Designing a minibinder against a pili assembly chaperone

A phenylalanine projects from a β-strand of the target, a pili assembly chaperone N-terminal domain-containing protein from Enterobacteriaceae. The starting 79-residue minibinder meets that ring and pairs with strands of the target on either side. Every structure and outcome here is a model's prediction, untested by experiment.

Target sequence: MPGDRESLFYLNVLDIPPNSDENKDKNIIKFALQNRIKLIYRPPGVQKVDKATFSRLQLLRAPGSISVKNNSANWITIPEVKAKSKVNKETLLLAPWSSQSITTTAVVNSYTVTLIDDSGNYLNETIKIEN

Starting binder: EVTFSKNGSAIVITHDPDDPDKPAEVKFPYNNGHREIRITLWLYREDGKPKIKAKAYVKDPNGSYSSVEATIEEPVDAN

Structure prediction before any mutation:
Amino acid sequence: MPGDRESLFYLNVLDIPPNSDENKDKNIIKFALQNRIKLIYRPPGVQKVDKATFSRLQLLRAPGSISVKNNSANWITIPEVKAKSKVNKETLLLAPWSSQSITTTAVVNSYTVTLIDDSGNYLNETIKIEN
Amino acid sequence: EVTFSKNGSAIVITHDPDDPDKPAEVKFPYNNGHREIRITLWLYREDGKPKIKAKAYVKDPNGSYSSVEATIEEPVDAN
């Protein structure tokens, strides 16, 4: 694990509910609950994820797409990038110092970006796109 | 102690890997808190490298326990 950026692990939790009398009656299929949860180790000196994190995000124009660049040591979850409407079909999960592309036909000079902070709050900010 | 939110946030560990007496605990409440999964996370070192171990159990207000398993996947490589 690098000491100057966050490391991402996945924690898998499988919860099998107890049997009940109706389950023993026949071929009732039990439903196990499985959760895959992001687990982030943040080394000493790496910043928290909060409103200031937006200053480390960069949007870059490309043919038929935009690039979302993470200029931080954090793993950043972005549920929404919005022009007139949401342009990302899936939530973005940006590794430290990485970029991801969103295919879009939108022609705008800025996007409203939503990220999830350390407390699970949705924060948003409008970010100008660059060339 | 860390309480997990259901809104899709990540669990963030800032615990010192050289302090084995202070594990993080994560709680997953269900059914308005009537059922709860608890996971203990230890950050430790193996051959000088930080590692994470997890142990899980369920807390059920009716005194019943179901099977729970918790595993840690290999770290995601960010390149």

Mutations are always in the binder. Each variant is compared with its parent, the best design so far.

1. Q: What does Pro50Leu do? A: The variant ranks far better and becomes the parent. Proline, in a binder strand, touches the target's Met1, whereas leucine lies against its Phe9 and Tyr41. A longer hydrophobic side chain probably suits these aromatic rings.

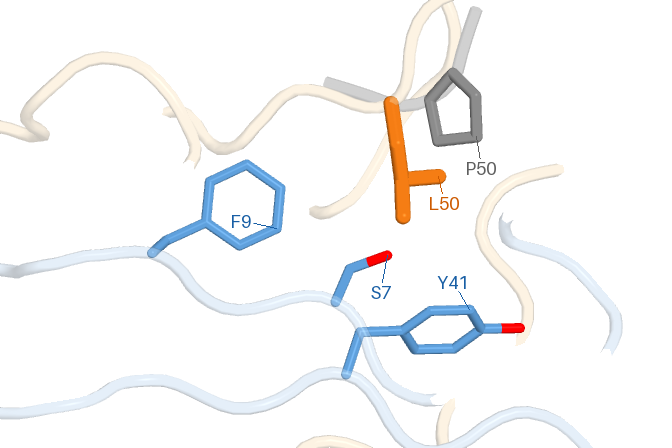
Pro50Leu near target Ser7, Phe9 and Tyr41, with the old binder overlaid on the new pose, the old side chain gray, the new orange and target residues blue. Here and below, any dashes link polar atoms that lie close in one sampled model; the text counts only contacts that most of the models share.

2. Q: How do Tyr30Asp, Ile52Tyr, Ser67Val and Glu73Arg fare together? A: The variant ranks far worse, with no reliable pose. In the parent, Ile52 contacts the target's Phe9 and Leu39, and Glu73 forms a salt bridge with its Arg36. Crowding and charge repulsion are plausible causes, but no mutation is isolated.

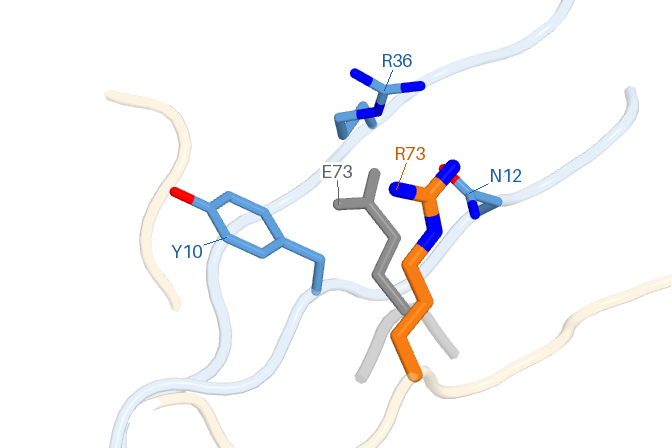
Glu73Arg with target Tyr10, Asn12 and Arg36.

3. Q: What follows from Ile13Lys, Arg35Leu and Glu69Asp? A: This variant ranks far lower. Isoleucine 13 makes backbone hydrogen bonds to the target's Ile40 and Arg42; lysine loses them and brings positive charge near that arginine, a likely penalty. Leu35 gives up the salt bridge to target Asp15, while Asp69 keeps its contacts with target Leu14.

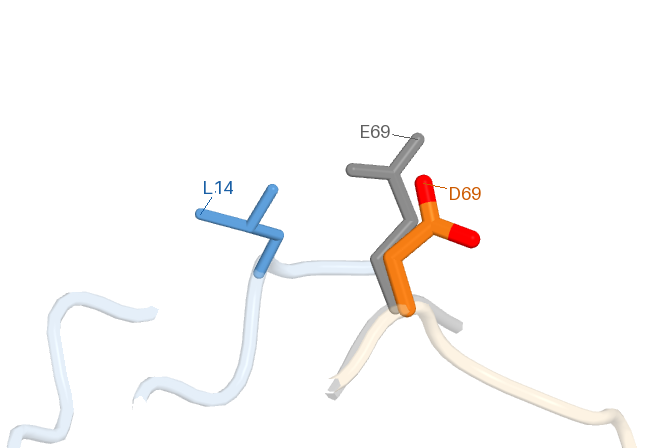
Glu69Asp beside target Leu14.

4. Q: And Ser5Asn, Ser9Asn and Ile72Val? A: The combination ranks better and is carried forward. Both serines only graze the target, but Asn5 hydrogen-bonds to the backbone of its Asp117, and Asn9 to that of its Arg36. The longer amides may supply the necessary reach. Val72 keeps target Phe9 and trades Leu11 for Leu39. The credit cannot be divided.

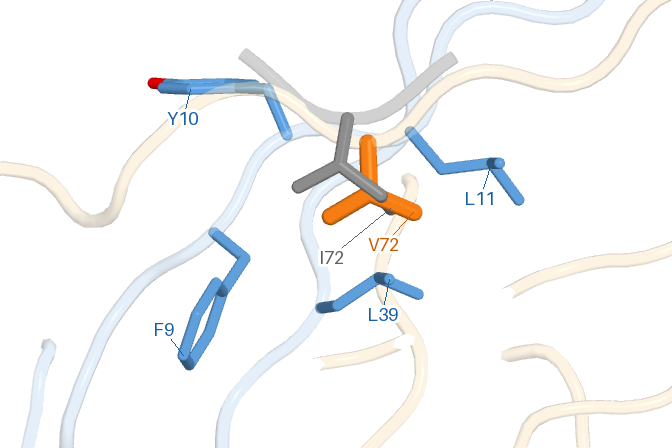
Ile72Val among target Phe9, Tyr10, Leu11 and Leu39.

5. Q: What about Ile13Leu, Thr14Gln, Leu43Ile and Thr71Phe? A: The ranking is about level, so the parent stays. Leu13 preserves the backbone pairing, and Ile43 still meets target Tyr41. Gln14 and Phe71 add contact with the target's Arg42 and Asn12, respectively, while binder Arg35 loses its salt bridge.

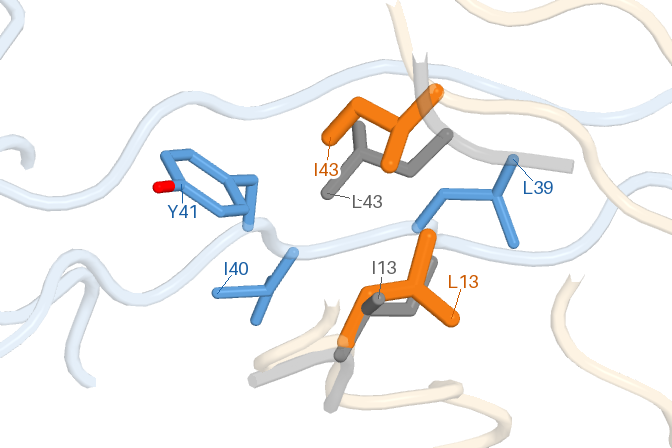
Ile13Leu and Leu43Ile near target Leu39, Ile40 and Tyr41.

6. Q: Where do Thr14Asp, Arg35Gln and Pro75Val leave the design? A: It ranks worse. Asp14, like threonine, only brushes target Arg42, and Gln35 cannot keep the salt bridge. Val75 leaves the target's Phe9 for its Leu8, Tyr10 and Trp75, the partners of binder Val76, suggesting that the binder's tail slips.

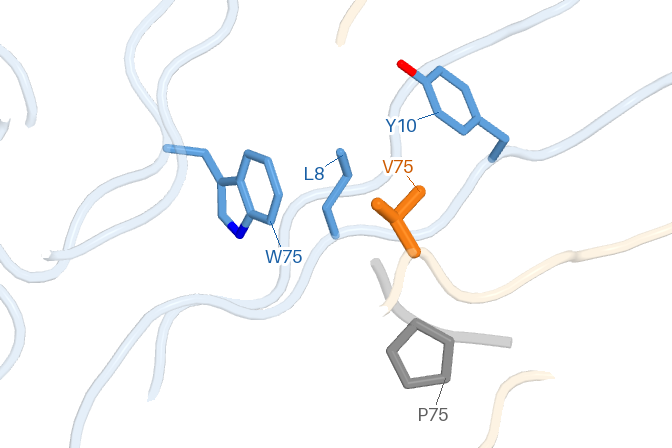
Pro75Val with target Leu8, Tyr10 and Trp75, the old binder overlaid on the new pose.

7. Q: What is the effect of Gly8Ser, Ile11Pro and Leu41Met? A: The ranking is far worse. Pro11 loses isoleucine's contact with target Ile37 and its backbone bond to target Lys38. Proline has no amide hydrogen, so it probably disrupts strand pairing. Ser8 also loses glycine's bond to Lys38, while Met41 stays against target Leu39.

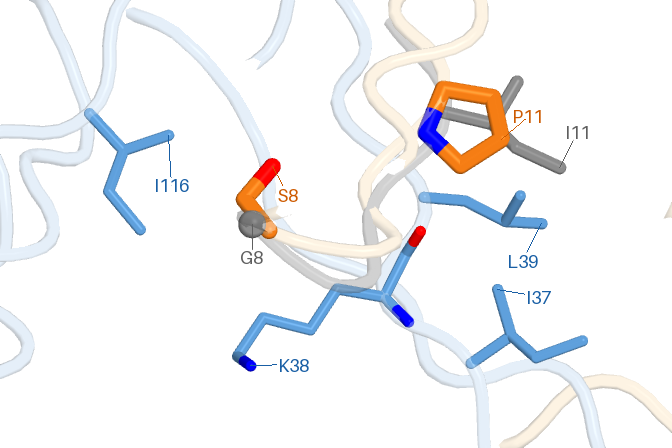
Ile11Pro and Gly8Ser near target Ile37, Lys38, Leu39 and Ile116.

8. Q: How does Pro75Arg fare alone? A: It ranks lower. Like valine before it, arginine leaves the target's Phe9 for its Leu8 and Tyr10, and the binder's contacts with target Asp15 thin out. Proline's rigid ring may hold this loop in register.

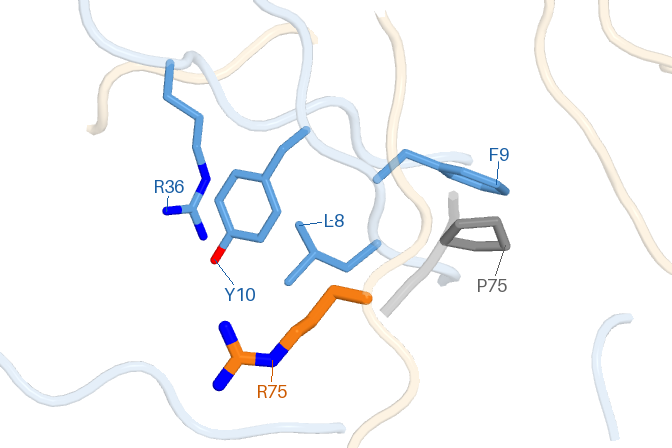
Pro75Arg with target Leu8, Phe9, Tyr10 and Arg36.

9. Q: What comes of Asn5Ser, Asn7Gln, Ala10Phe and Tyr30Asn? A: The parent ranks higher and stays. Ser5 loses the hydrogen bond to target Asp117, and Gln7 loses both the bond to target Gly120 and contact with Ile116. Phe10 finds no new partner beyond target Lys38, and Asn30 bonds to the target's Asp15 instead of its Asn35. The lost backbone contacts may contribute.

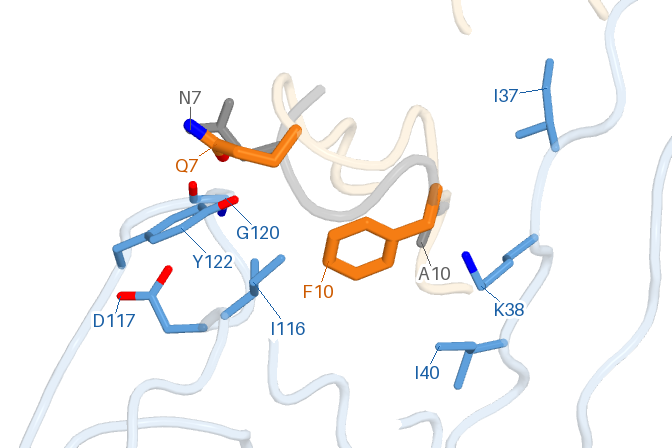
Asn7Gln and Ala10Phe near target Lys38, Ile116, Gly120 and Tyr122.

10. Q: What does Ile52Leu do? A: The variant ranks worse. Both side chains touch the target's Phe9 and Leu39, so their own contacts do not explain this. Binder Val72 loses its contact with Leu39, hinting that branching matters in this cluster.

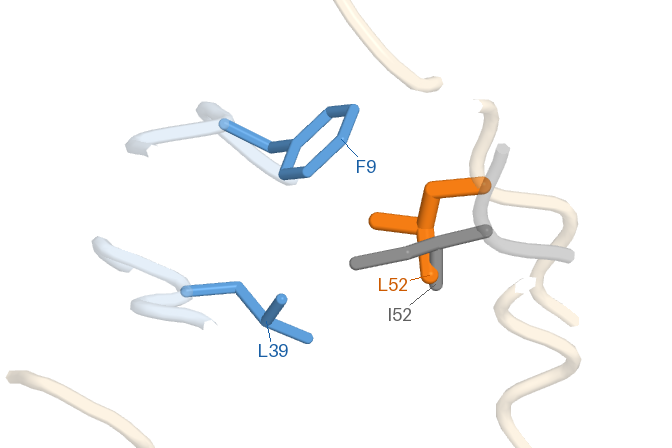
Ile52Leu beside target Phe9 and Leu39.

11. Q: How do Gly8Ala, His15Ser, Asp16Ile and Arg35Gln compare with the parent? A: They rank higher, and all are kept. Ala8 retains the backbone bond to target Lys38 and adds contact with target Ile116, a plausible hydrophobic gain. Ser15 and Ile16 make no lasting target contact. Gln35 gives up the salt bridge to target Asp15, which therefore seems dispensable.

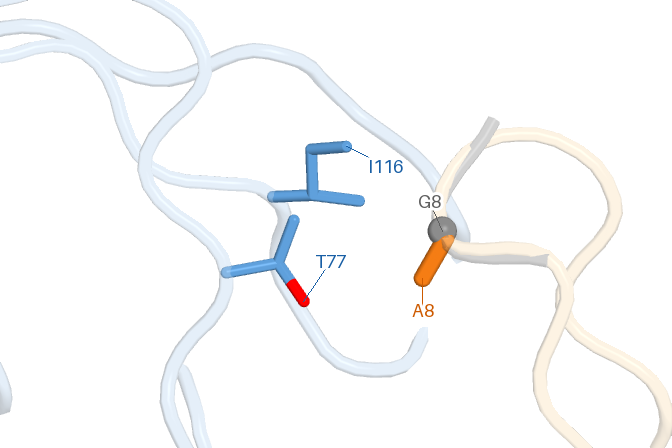
Gly8Ala near target Thr77 and Ile116.

12. Q: And Ala10Ser, Ile39Leu and Val76Ile? A: This variant ranks lower. Each keeps its target partners: Lys38 for Ser10, Leu11 for Leu39, and Leu8, Tyr10 and Trp75 for Ile76. Binder Tyr30 loses its hydrogen bond to target Asn35, but the contacts offer no clear explanation.

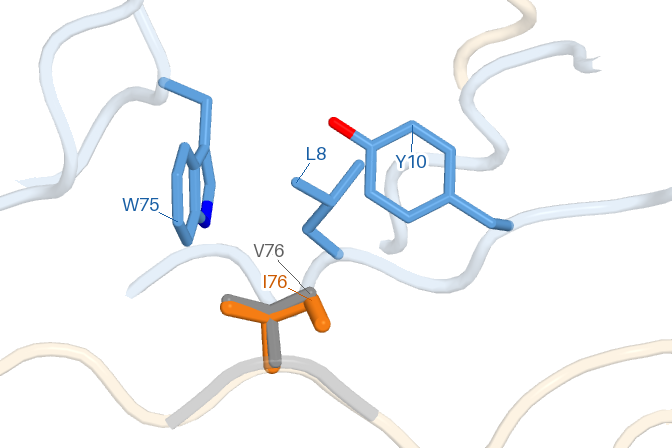
Val76Ile with target Leu8, Tyr10 and Trp75.

13. Q: What happens with Asp18Leu? A: The design ranks better and becomes the parent. Aspartate in this loop has no stable partner, while leucine rests against target Tyr41. Covering more of that ring with a nonpolar side chain probably helps.

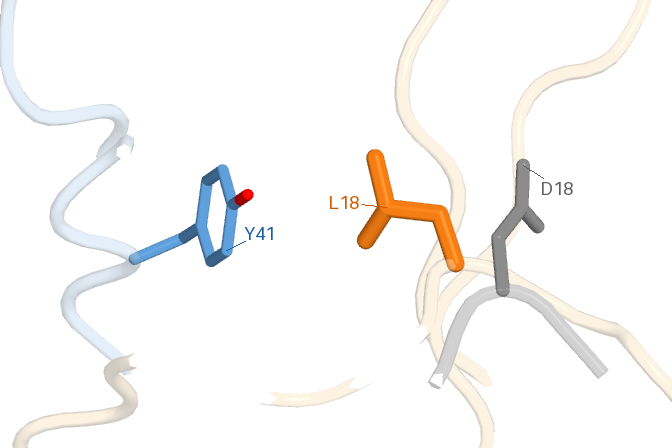
Asp18Leu beside target Tyr41.

14. Q: What does Asn7Lys do? A: The ranking is essentially unchanged, and the parent stays. Lysine keeps asparagine's contacts with the target's Ile116, Gly120 and Tyr122, including the hydrogen bond to the Gly120 backbone.

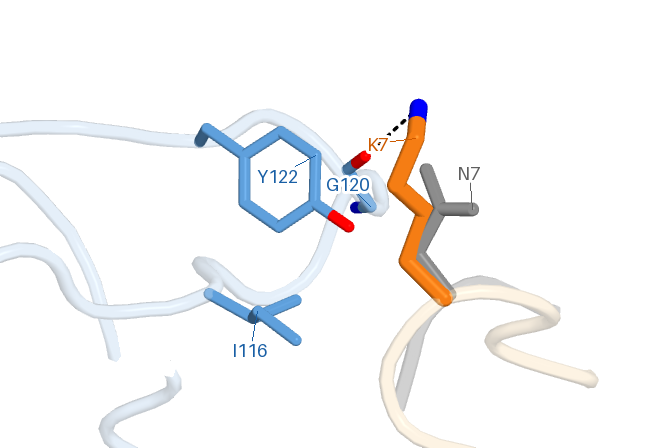
Asn7Lys with target Ile116, Gly120 and Tyr122.

15. Q: What if Phe4Tyr, Asn7Lys, Ile13Leu and Asp77Thr come together? A: They rank about the same and are not kept. Tyr4 remains at the fringe of target Ile37, and Leu13 preserves the strand pairing. Lys7 now loses the bond to target Gly120, and Thr77 the salt bridge to target Arg5. A new backbone bond from binder Ser15 to target Arg42 may compensate.

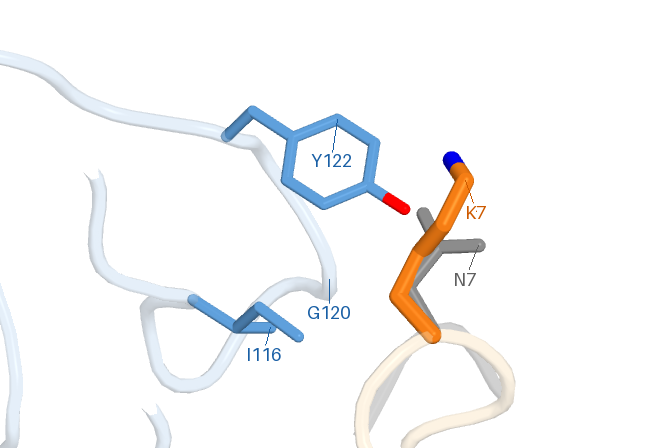
Asn7Lys in this combination, near target Ile116, Gly120 and Tyr122.

16. Q: How do Ala8Pro, Ile11Leu and Leu18Ile fare? A: The variant ranks far worse. Pro8 loses alanine's contacts with the target's Lys38 and Ile116, and binder Asn5 and Asn7 lose their hydrogen bonds, suggesting a distorted loop. Leu11 keeps its backbone pairing but leaves target Ile37, while Ile18 still meets target Tyr41.

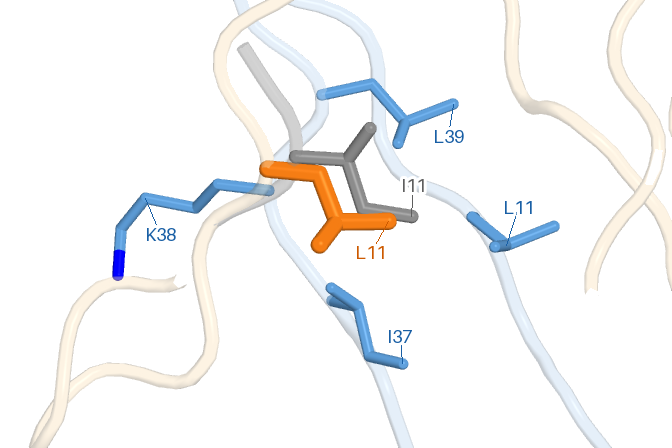
Ile11Leu among target Leu11, Ile37, Lys38 and Leu39.

The best design is variant 13, which ranks far better than the start and has a confidently predicted interface. It carries Ser5Asn, Gly8Ala, Ser9Asn, His15Ser, Asp16Ile, Asp18Leu, Arg35Gln, Pro50Leu and Ile72Val.

Final binder: EVTFNKNANAIVITSIPLDPDKPAEVKFPYNNGHQEIRITLWLYREDGKLKIKAKAYVKDPNGSYSSVEATVEEPVDAN

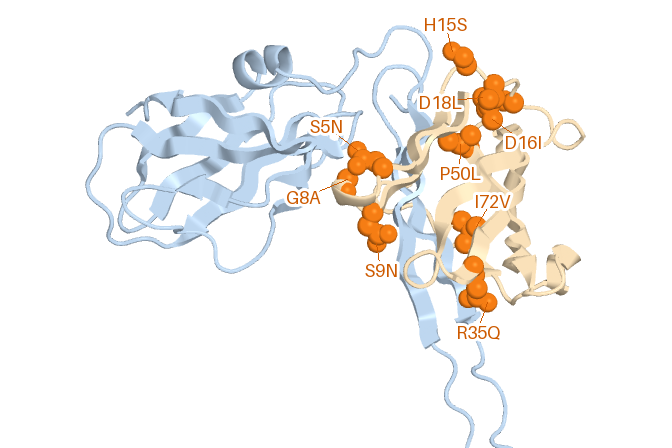
The final complex, with the target pale blue, the binder pale orange and side chains that differ from the start as orange spheres.

What does this target want? The predictions favor backbone pairing along two stretches: binder positions 9 to 13 with target Lys38 to Arg42, and binder positions 69 to 76 with target Leu8 to Leu14. Between them, they favor aliphatic side chains against the target's Phe9, Leu39 and Tyr41. Leu50 and Leu18 have the clearest support, and isoleucine outranks leucine at 52.

Around the edges, the favored design has asparagines at binder positions 5 and 9 reaching the target backbone, a small alanine at 8, and Glu73 opposite target Arg36, though none is tested alone. Proline is preferred at binder position 75, while 7 tolerates lysine and 13 leucine. On the evidence of combined mutations, the predictions argue against proline at binder positions 8 and 11, and against positive charge at 13 or 73, beside the target's arginines.